# Reading a nanobody interface with N-(5'-phosphoribosyl)anthranilate isomerase

A lysine stands on a helix of our target, N-(5'-phosphoribosyl)anthranilate isomerase from Euryarchaeota. It offers a binder two kinds of chemistry: a hydrocarbon stem and a positively charged tip.

The target: MRIKICGITRVEDVLFAEKAGADAIGVVMYSPTSRRSVPDAKAREIFSALGPFVTRVVVTHTESESDLEKILAIRPDAIQISHPFVFEKYPGVRVLRVIGRGDAVPTDCDAVIVDESMGAGKAFDQEFAKVVAKTSRVPVILAGGLTPENVGLAIREIRPHAVDVASGVETEPGIKDHTKIAAFIRAAREADHGT

The starting nanobody: QVQLQESGGGLVQAGGSLRLSCKASGITSSNFIMTWYRQAPGKERELVALIDLGGSPKTVDSVKGRFTISRDNVQNTVYLEMNNLKPEDTAVYYCNAFDLSKVKEYWGQGTQVTVSS

Predicted starting complex, target first:
Amino acid sequence: MRIKICGITRVEDVLFAEKAGADAIGVVMYSPTSRRSVPDAKAREIFSALGPFVTRVVVTHTESESDLEKILAIRPDAIQISHPFVFEKYPGVRVLRVIGRGDAVPTDCDAVIVDESMGAGKAFDQEFAKVVAKTSRVPVILAGGLTPENVGLAIREIRPHAVDVASGVETEPGIKDHTKIAAFIRAAREADHGT
Amino acid sequence: QVQLQESGGGLVQAGGSLRLSCKASGITSSNFIMTWYRQAPGKERELVALIDLGGSPKTVDSVKGRFTISRDNVQNTVYLEMNNLKPEDTAVYYCNAFDLSKVKEYWGQGTQVTVSS
Repeated sequence: MRIKICGITRVEDVLFAEKAGADAIGVVMYSPTSRRSVPDAKAREIFSALGPFVTRVVVTHTESESDLEKILAIRPDAIQISHPFVFEKYPGVRVLRVIGRGDAVPTDCDAVIVDESMGAGKAFDQEFAKVVAKTSRVPVILAGGLTPENVGLAIREIRPHAVDVASGVETEPGIKDHTKIAAFIRAAREADHGT
Repeated sequence: QVQLQESGGGLVQAGGSLRLSCKASGITSSNFIMTWYRQAPGKERELVALIDLGGSPKTVDSVKGRFTISRDNVQNTVYLEMNNLKPEDTAVYYCNAFDLSKVKEYWGQGTQVTVSS
């Protein structure tokens, strides 16, 4: 099971997440309503702390092509977008598209993120995530409301390619709890042991 | 019981060097992250360096090139080599161990480092 720790705002948290076995790290940028959004200098500092085997993902809610160009100048391994940008314009970066209940599954991306928190019935919308995981032609990342306590069941029921967590491993928005990170990663890996 | 004992702190002039040691006892698992933190008076505790069993050290930018973390897995001891010390490095330095298998964290009592100008 691949594991993404999202909403990193501090270097100490990214260093711990890497050593605890995270496969990908998300940094939120150009998203002024997000309490996890960081400026360019902080994003560069966080990413420069990582070794070569952790995927560096910028997460953005921006609808501005100008903001997107600034993000691409950081040279992340991937971007996670909510806005339906046309990516023929930006070759050489991996694209993760966020979808929720009622969305069609896009194919003009490298993976889809199913965010269970985007719909009204968060816990009940596992059926949408199951359908997407079975029918998608690209890897499926499960997100939204995941915690150390629920990720094991979510993996067994949905069988995603990866799981993504932000608030479920925090003490407050943008501040990670290292015990919760370690517990999340352990629970996710134990659920994926092929039983 | 897991216990951590720091040593090697003291008073040093700017530009000087110290070597901190953290001896771990009661560790029965090899899946630990070992970390040095520091806390200056009136400031929050901050991470300085960490290392896992693979021996891949990481340091924060403010000490990169000056501090080196290393680990002796046979003696269960973690070292922090501190070179070119500056007055802003003055702090209590704490050893931390995180057991990834049990999801448990352990702290030492700390050792004082004072860098005079």

Every structure here is computed, and every verdict on binding is inferred from those structures, with nothing measured. Numbering runs sequentially along each chain, without an antibody scheme. Each candidate makes several replacements in the baseline, the best design so far.

## L50Y, S101L, K102L, V103Q

Q: Might you tell me whether L50Y, S101L, K102L and V103Q make a weaker binder?

A: Yes, a far weaker one is predicted, so we keep the starting design. There, the binder's L50 rests on target L15 and K19, and its V103 nestles among target T179, A182, A183 and R186. Binder S101 makes a backbone hydrogen bond to that arginine, which K102 grazes. The candidate has no reliable pose. A bulky ring at 50 or a polar amide at 103 may spoil the packing.

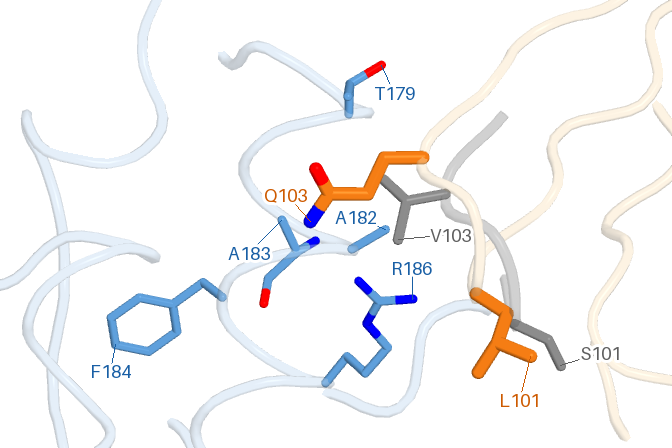
V103Q and S101L on the earlier pose near target T179, A182, A183 and R186, with old side chains gray, new ones orange and target residues blue. Dashes in these pictures mark polar contacts in a single prediction; the text goes by what most predictions agree on, which may be fewer bonds.

## S56D, F98I, S101D, K102I

Q: True or false: S56D, F98I, S101D and K102I strengthen binding?

A: True, predicted binding improves, and this becomes the baseline. Binder D56 keeps the backbone hydrogen bond to our target lysine, K19, and adds packing and a salt bridge. Binder I98 holds target F16 and H178 but gives up phenylalanine's reach to T179 and A182. Positions 101 and 102 meet target R186 as before. A more negative binder may suit these two basic residues, though no single replacement can claim the gain.

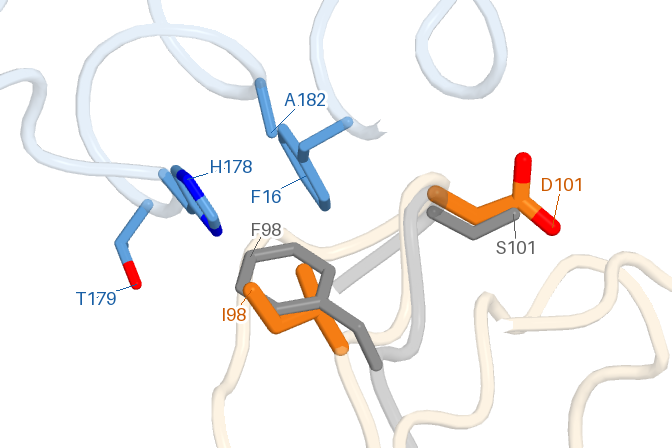
F98I and S101D with target F16, H178, T179 and A182.

## D56Y, L100F, V103N

Q: Any binding penalty from D56Y, L100F and V103N?

A: Yes, a large predicted penalty. In the baseline, L100 only brushes target K19, A20, A182 and R186. The candidate cannot be placed confidently, so we reason from chemistry: phenylalanine needs more room, and asparagine puts a polar group where the binder's V103 packs.

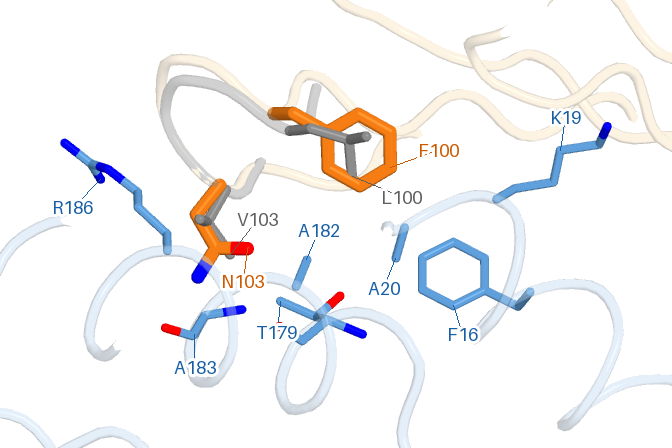
L100F and V103N on the earlier pose near target F16, A20, A182 and R186.

## D52N, D56Y, L100I

Q: Would you say D52N, D56Y and L100I weaken the binder?

A: Yes, modelled binding is far weaker, with no trustworthy pose. The binder loses both aspartates that pair with target K19, while isoleucine moves the branch at 100 closer to the backbone. We cannot separate the effects of charge and shape.

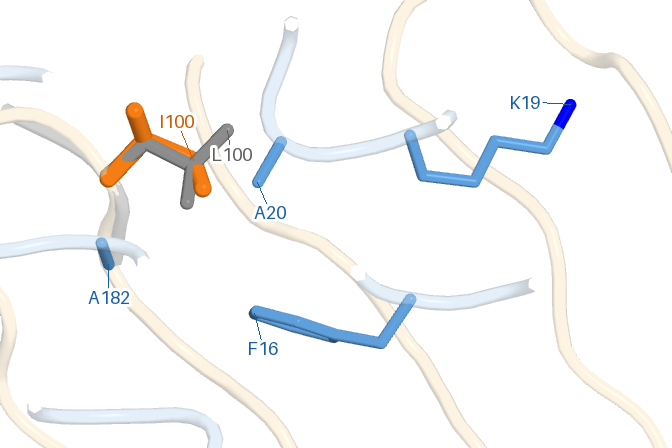
L100I on the earlier pose near target F16, K19, A20 and A182.

## L50I, L100F, I102L, E105Y

Q: True or false: L50I, L100F, I102L and E105Y tighten binding?

A: False; predicted binding falls sharply, and the pose is uncertain. The baseline's L50 lies against target L15, F16 and K19, while its I102 and E105 only skim target R186 and T179, respectively. Positions 50 and 100 stay hydrophobic, so if they are responsible, shape is the likely trouble.

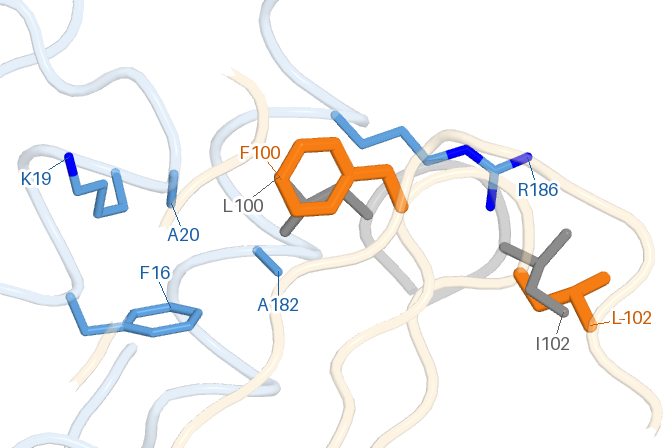
L100F and I102L on the earlier pose near target F16, A20, A182 and R186.

## I33Y, I102N, E105P

Q: Do I33Y, I102N and E105P carry a penalty?

A: Yes, a heavy one is computed, and no dependable complex emerges. The baseline's I33 fits against target F16, K19 and A20, where tyrosine may be too large. Positions 102 and 105 contribute little contact, but proline could reshape their loop, CDR3.

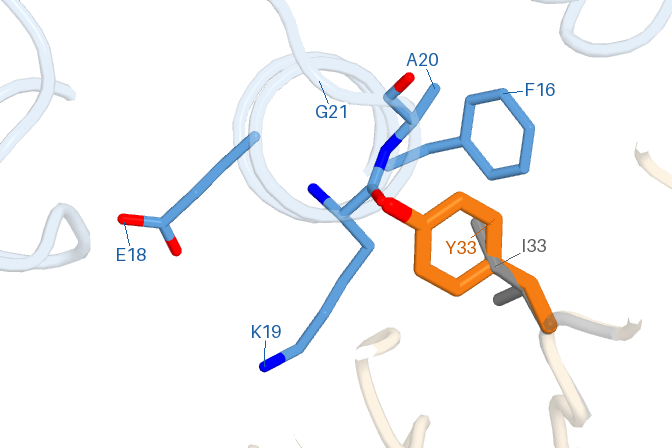
I33Y on the earlier pose near target F16, K19 and A20.

## D56N, L100W, D101T

Q: I wonder, do D56N, L100W and D101T make a weaker binder?

A: Yes, much weaker by prediction, without a confident placement. The binder sheds negative charges near target K19 and R186, and its lightly touching leucine becomes the largest side chain of all. Crowding at 100 is one plausible cause.

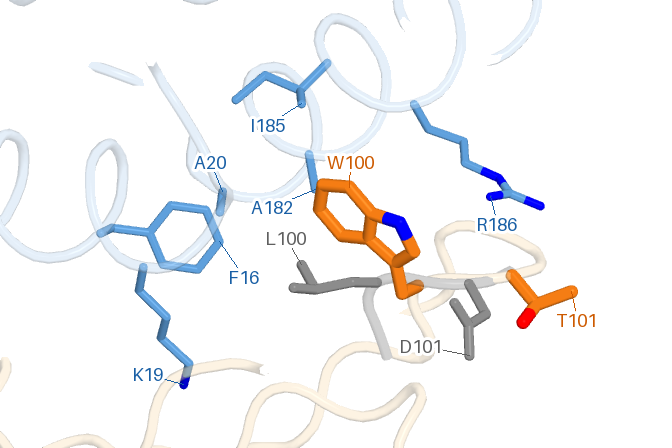
L100W and D101T with target F16, K19, A20, A182 and R186.

## F32D, P57G, K104E

Q: True or false: F32D, P57G and K104E strengthen binding?

A: True, computed binding improves, and all three enter the baseline. None of these positions touches the target steadily, before or after, and binder K58 even loses its hydrogen bond to the backbone of target A49. The contacts do not explain the gain. Added negative charge or altered loop flexibility might.

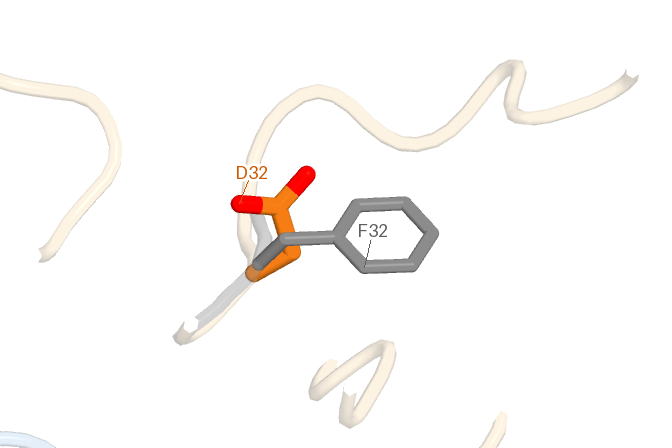
F32D, with no target residue near enough to draw.

## D56T, L100F, D101I

Q: Any cost to binding from D56T, L100F and D101I?

A: Yes, a large predicted cost. Binder T56 and I101 keep the backbone hydrogen bonds to target K19 and R186, but the salt bridge from 56 goes. Binder F100 now presses on target F16, A20 and A182, and K58 regains its bond to target A49, while V103 slips off target T179. The ring may gain its contacts at a neighbor's expense.

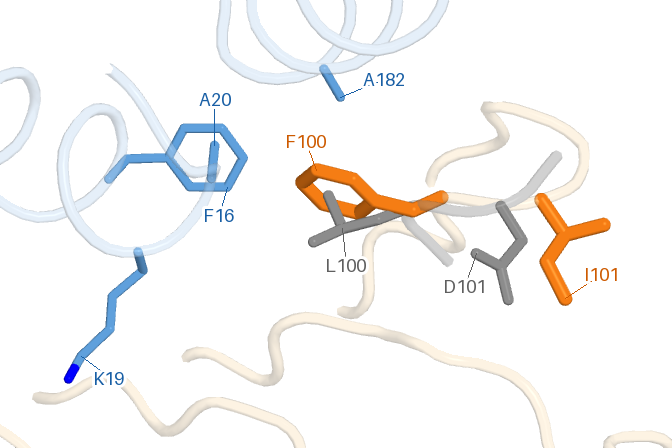
L100F and D101I with target F16, K19, A20 and A182.

## T28K, S30N, G55A, I98N

Q: Can you tell me whether T28K, S30N, G55A and I98N weaken binding?

A: Yes, greatly, in the prediction. Only position 98 has steady target contact, and asparagine there keeps target F16 but loses H178. A polar amide probably suits this aromatic patch poorly, although the other replacements could act indirectly.

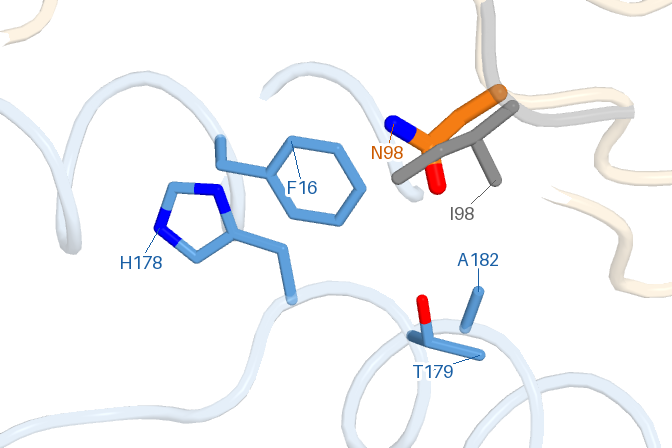
I98N with target F16, H178, T179 and A182.

## D32N, D56S, I98F, V103I

Q: True or false: D32N, D56S, I98F and V103I improve binding?

A: False; modelled binding gets weaker. Binder S56 trades the salt bridge to target K19 for a hydrogen bond, F98 again reaches target T179 and A182, and I103 keeps valine's partners. N32 makes no steady contact. Target A20 passes from binder I33 to L100, and the K58 bond to target A49 returns. Broader packing at 98 evidently does not guarantee a gain.

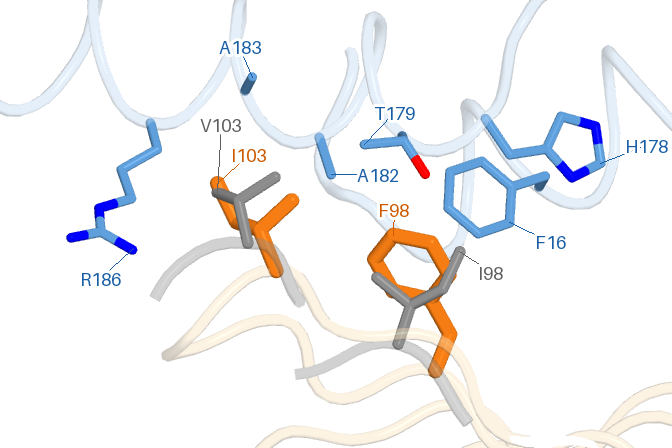
V103I and I98F with target F16, H178, T179, A182 and R186.

## D56S, I102R, V103I, E104S

Q: Any penalty from D56S, I102R, V103I and E104S?

A: None is predicted, and no bonus either, so the baseline stays. Binder S56, I103 and K58 behave as in the previous candidate, R102 merely grazes target R186, and S104 has no steady partner. Both candidates share D56S and V103I, so the previous loss may come from D32N or I98F, unless something here compensates.

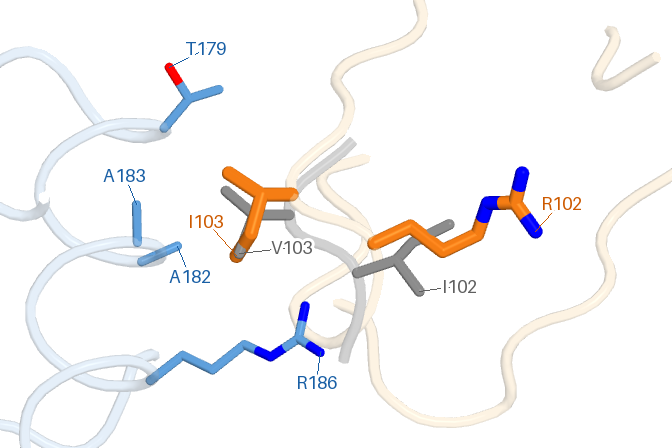
V103I and I102R with target T179, A182, A183 and R186.

## I33L, T59N, I98P, L100F

Q: Would you expect a weaker binder from I33L, T59N, I98P and L100F?

A: Yes, a far weaker one is predicted, with no settled pose. The baseline's T59 hardly reaches target L15, but its I33 and I98 both lean on target F16. Reshaping both while enlarging position 100 may disrupt the fit around that ring.

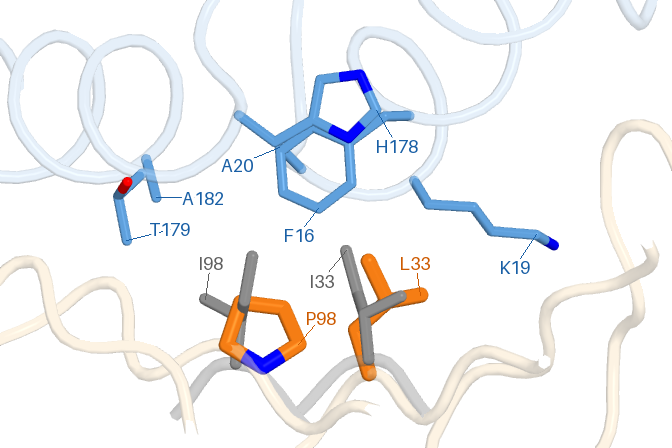
I33L and I98P on the earlier pose near target F16, K19, A20 and H178.

## D56E, I98P, V103A

Q: True or false: D56E, I98P and V103A strengthen binding?

A: False; computed binding is much weaker, and the placement is unreliable. Glutamate preserves the binder's charge at 56. Proline, however, constrains the backbone at 98, and alanine at 103 is probably too short to span target T179, A182, A183 and R186.

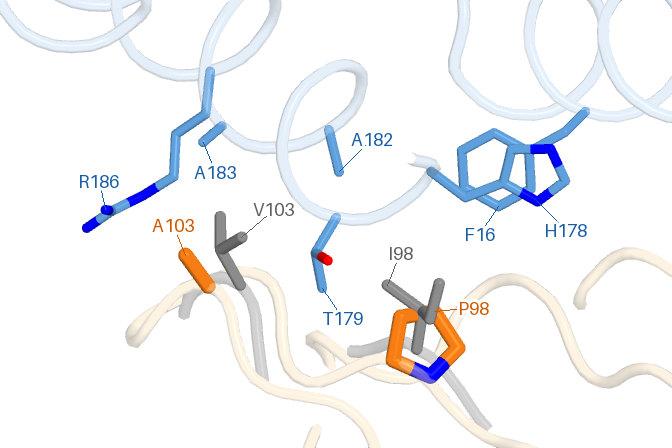
V103A and I98P on the earlier pose near target F16, H178, A182 and R186.

## L50F, D101L, I102V

Q: Is there a penalty for L50F, D101L and I102V?

A: Yes, a severe predicted one, with no convincing pose. A rigid ring may not fit where the binder's L50 meets target L15, F16 and K19. Leucine at 101 also puts a greasy side chain on the residue that hydrogen-bonds to target R186.

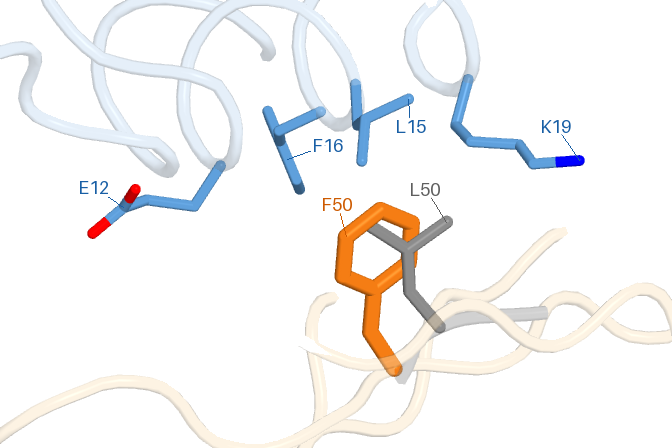
L50F on the earlier pose near target E12, L15, F16 and K19.

## L50M, D56P, I98V

Q: Might L50M, D56P and I98V make a weaker binder?

A: Not weaker, just about equivalent in the prediction, so the baseline stays. Binder M50 keeps leucine's partners, and V98 holds target F16 but loses H178. P56 only brushes target K19, and D52 loses its salt bridge too. New contacts may compensate: binder L47 with target V11, K58 with target A49, and L100 with target A20. The salt bridges to K19 therefore appear replaceable.

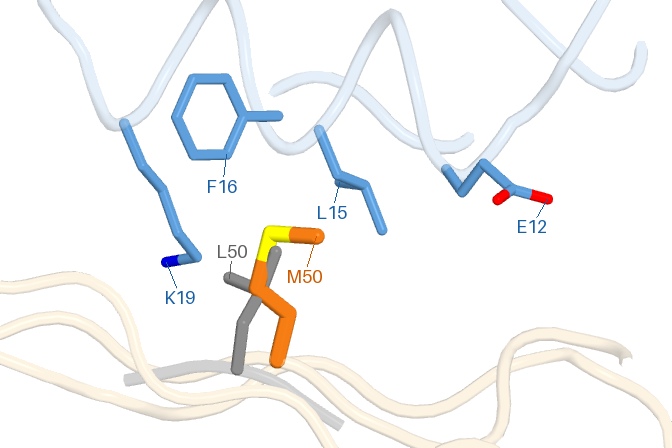
L50M with target E12, L15, F16 and K19.

## The resulting design

The best design carries F32D, S56D, P57G, F98I, S101D, K102I and K104E. It is predicted to bind better than the start, with a confidently modelled interface.

Its sequence: QVQLQESGGGLVQAGGSLRLSCKASGITSSNDIMTWYRQAPGKERELVALIDLGGDGKTVDSVKGRFTISRDNVQNTVYLEMNNLKPEDTAVYYCNAIDLDIVEEYWGQGTQVTVSS

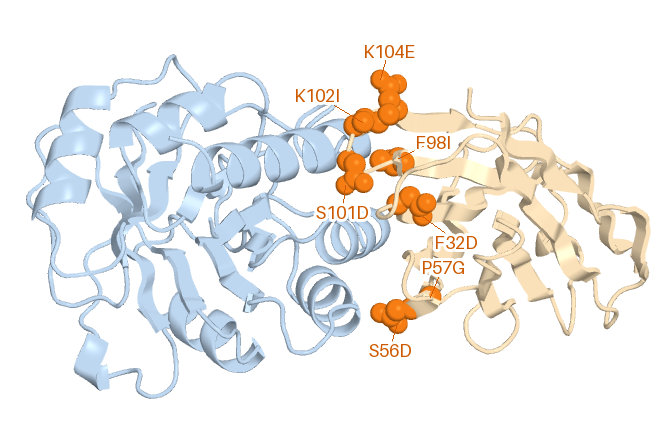
The final complex, with the target pale blue, the binder pale orange and side chains that differ from the start as orange spheres.

## What does this target want?

The predictions favor medium-sized, nonaromatic hydrophobic side chains around target F16: isoleucine at binder position 33, leucine or methionine at 50, and isoleucine or perhaps valine at 98. Against target T179, A182, A183 and R186, they favor valine or isoleucine at 103. Leucine is the safest choice at 100, since every candidate replacing it fares far worse.

Around that core, the favored design pairs binder D52 and D56 with target K19, and binder K58 with target E18, though position 56 can also take serine or proline. A small polar residue at 101, serine or aspartate, makes the backbone hydrogen bond to target R186. Both predicted gains make the binder more negative.

The predictions disfavor aromatic rings at 33, 50 and 100, asparagine or proline at 98, large hydrophobic side chains at 101, and amides or alanine at 103. Because the replacements always come in groups, each of these preferences remains an inference.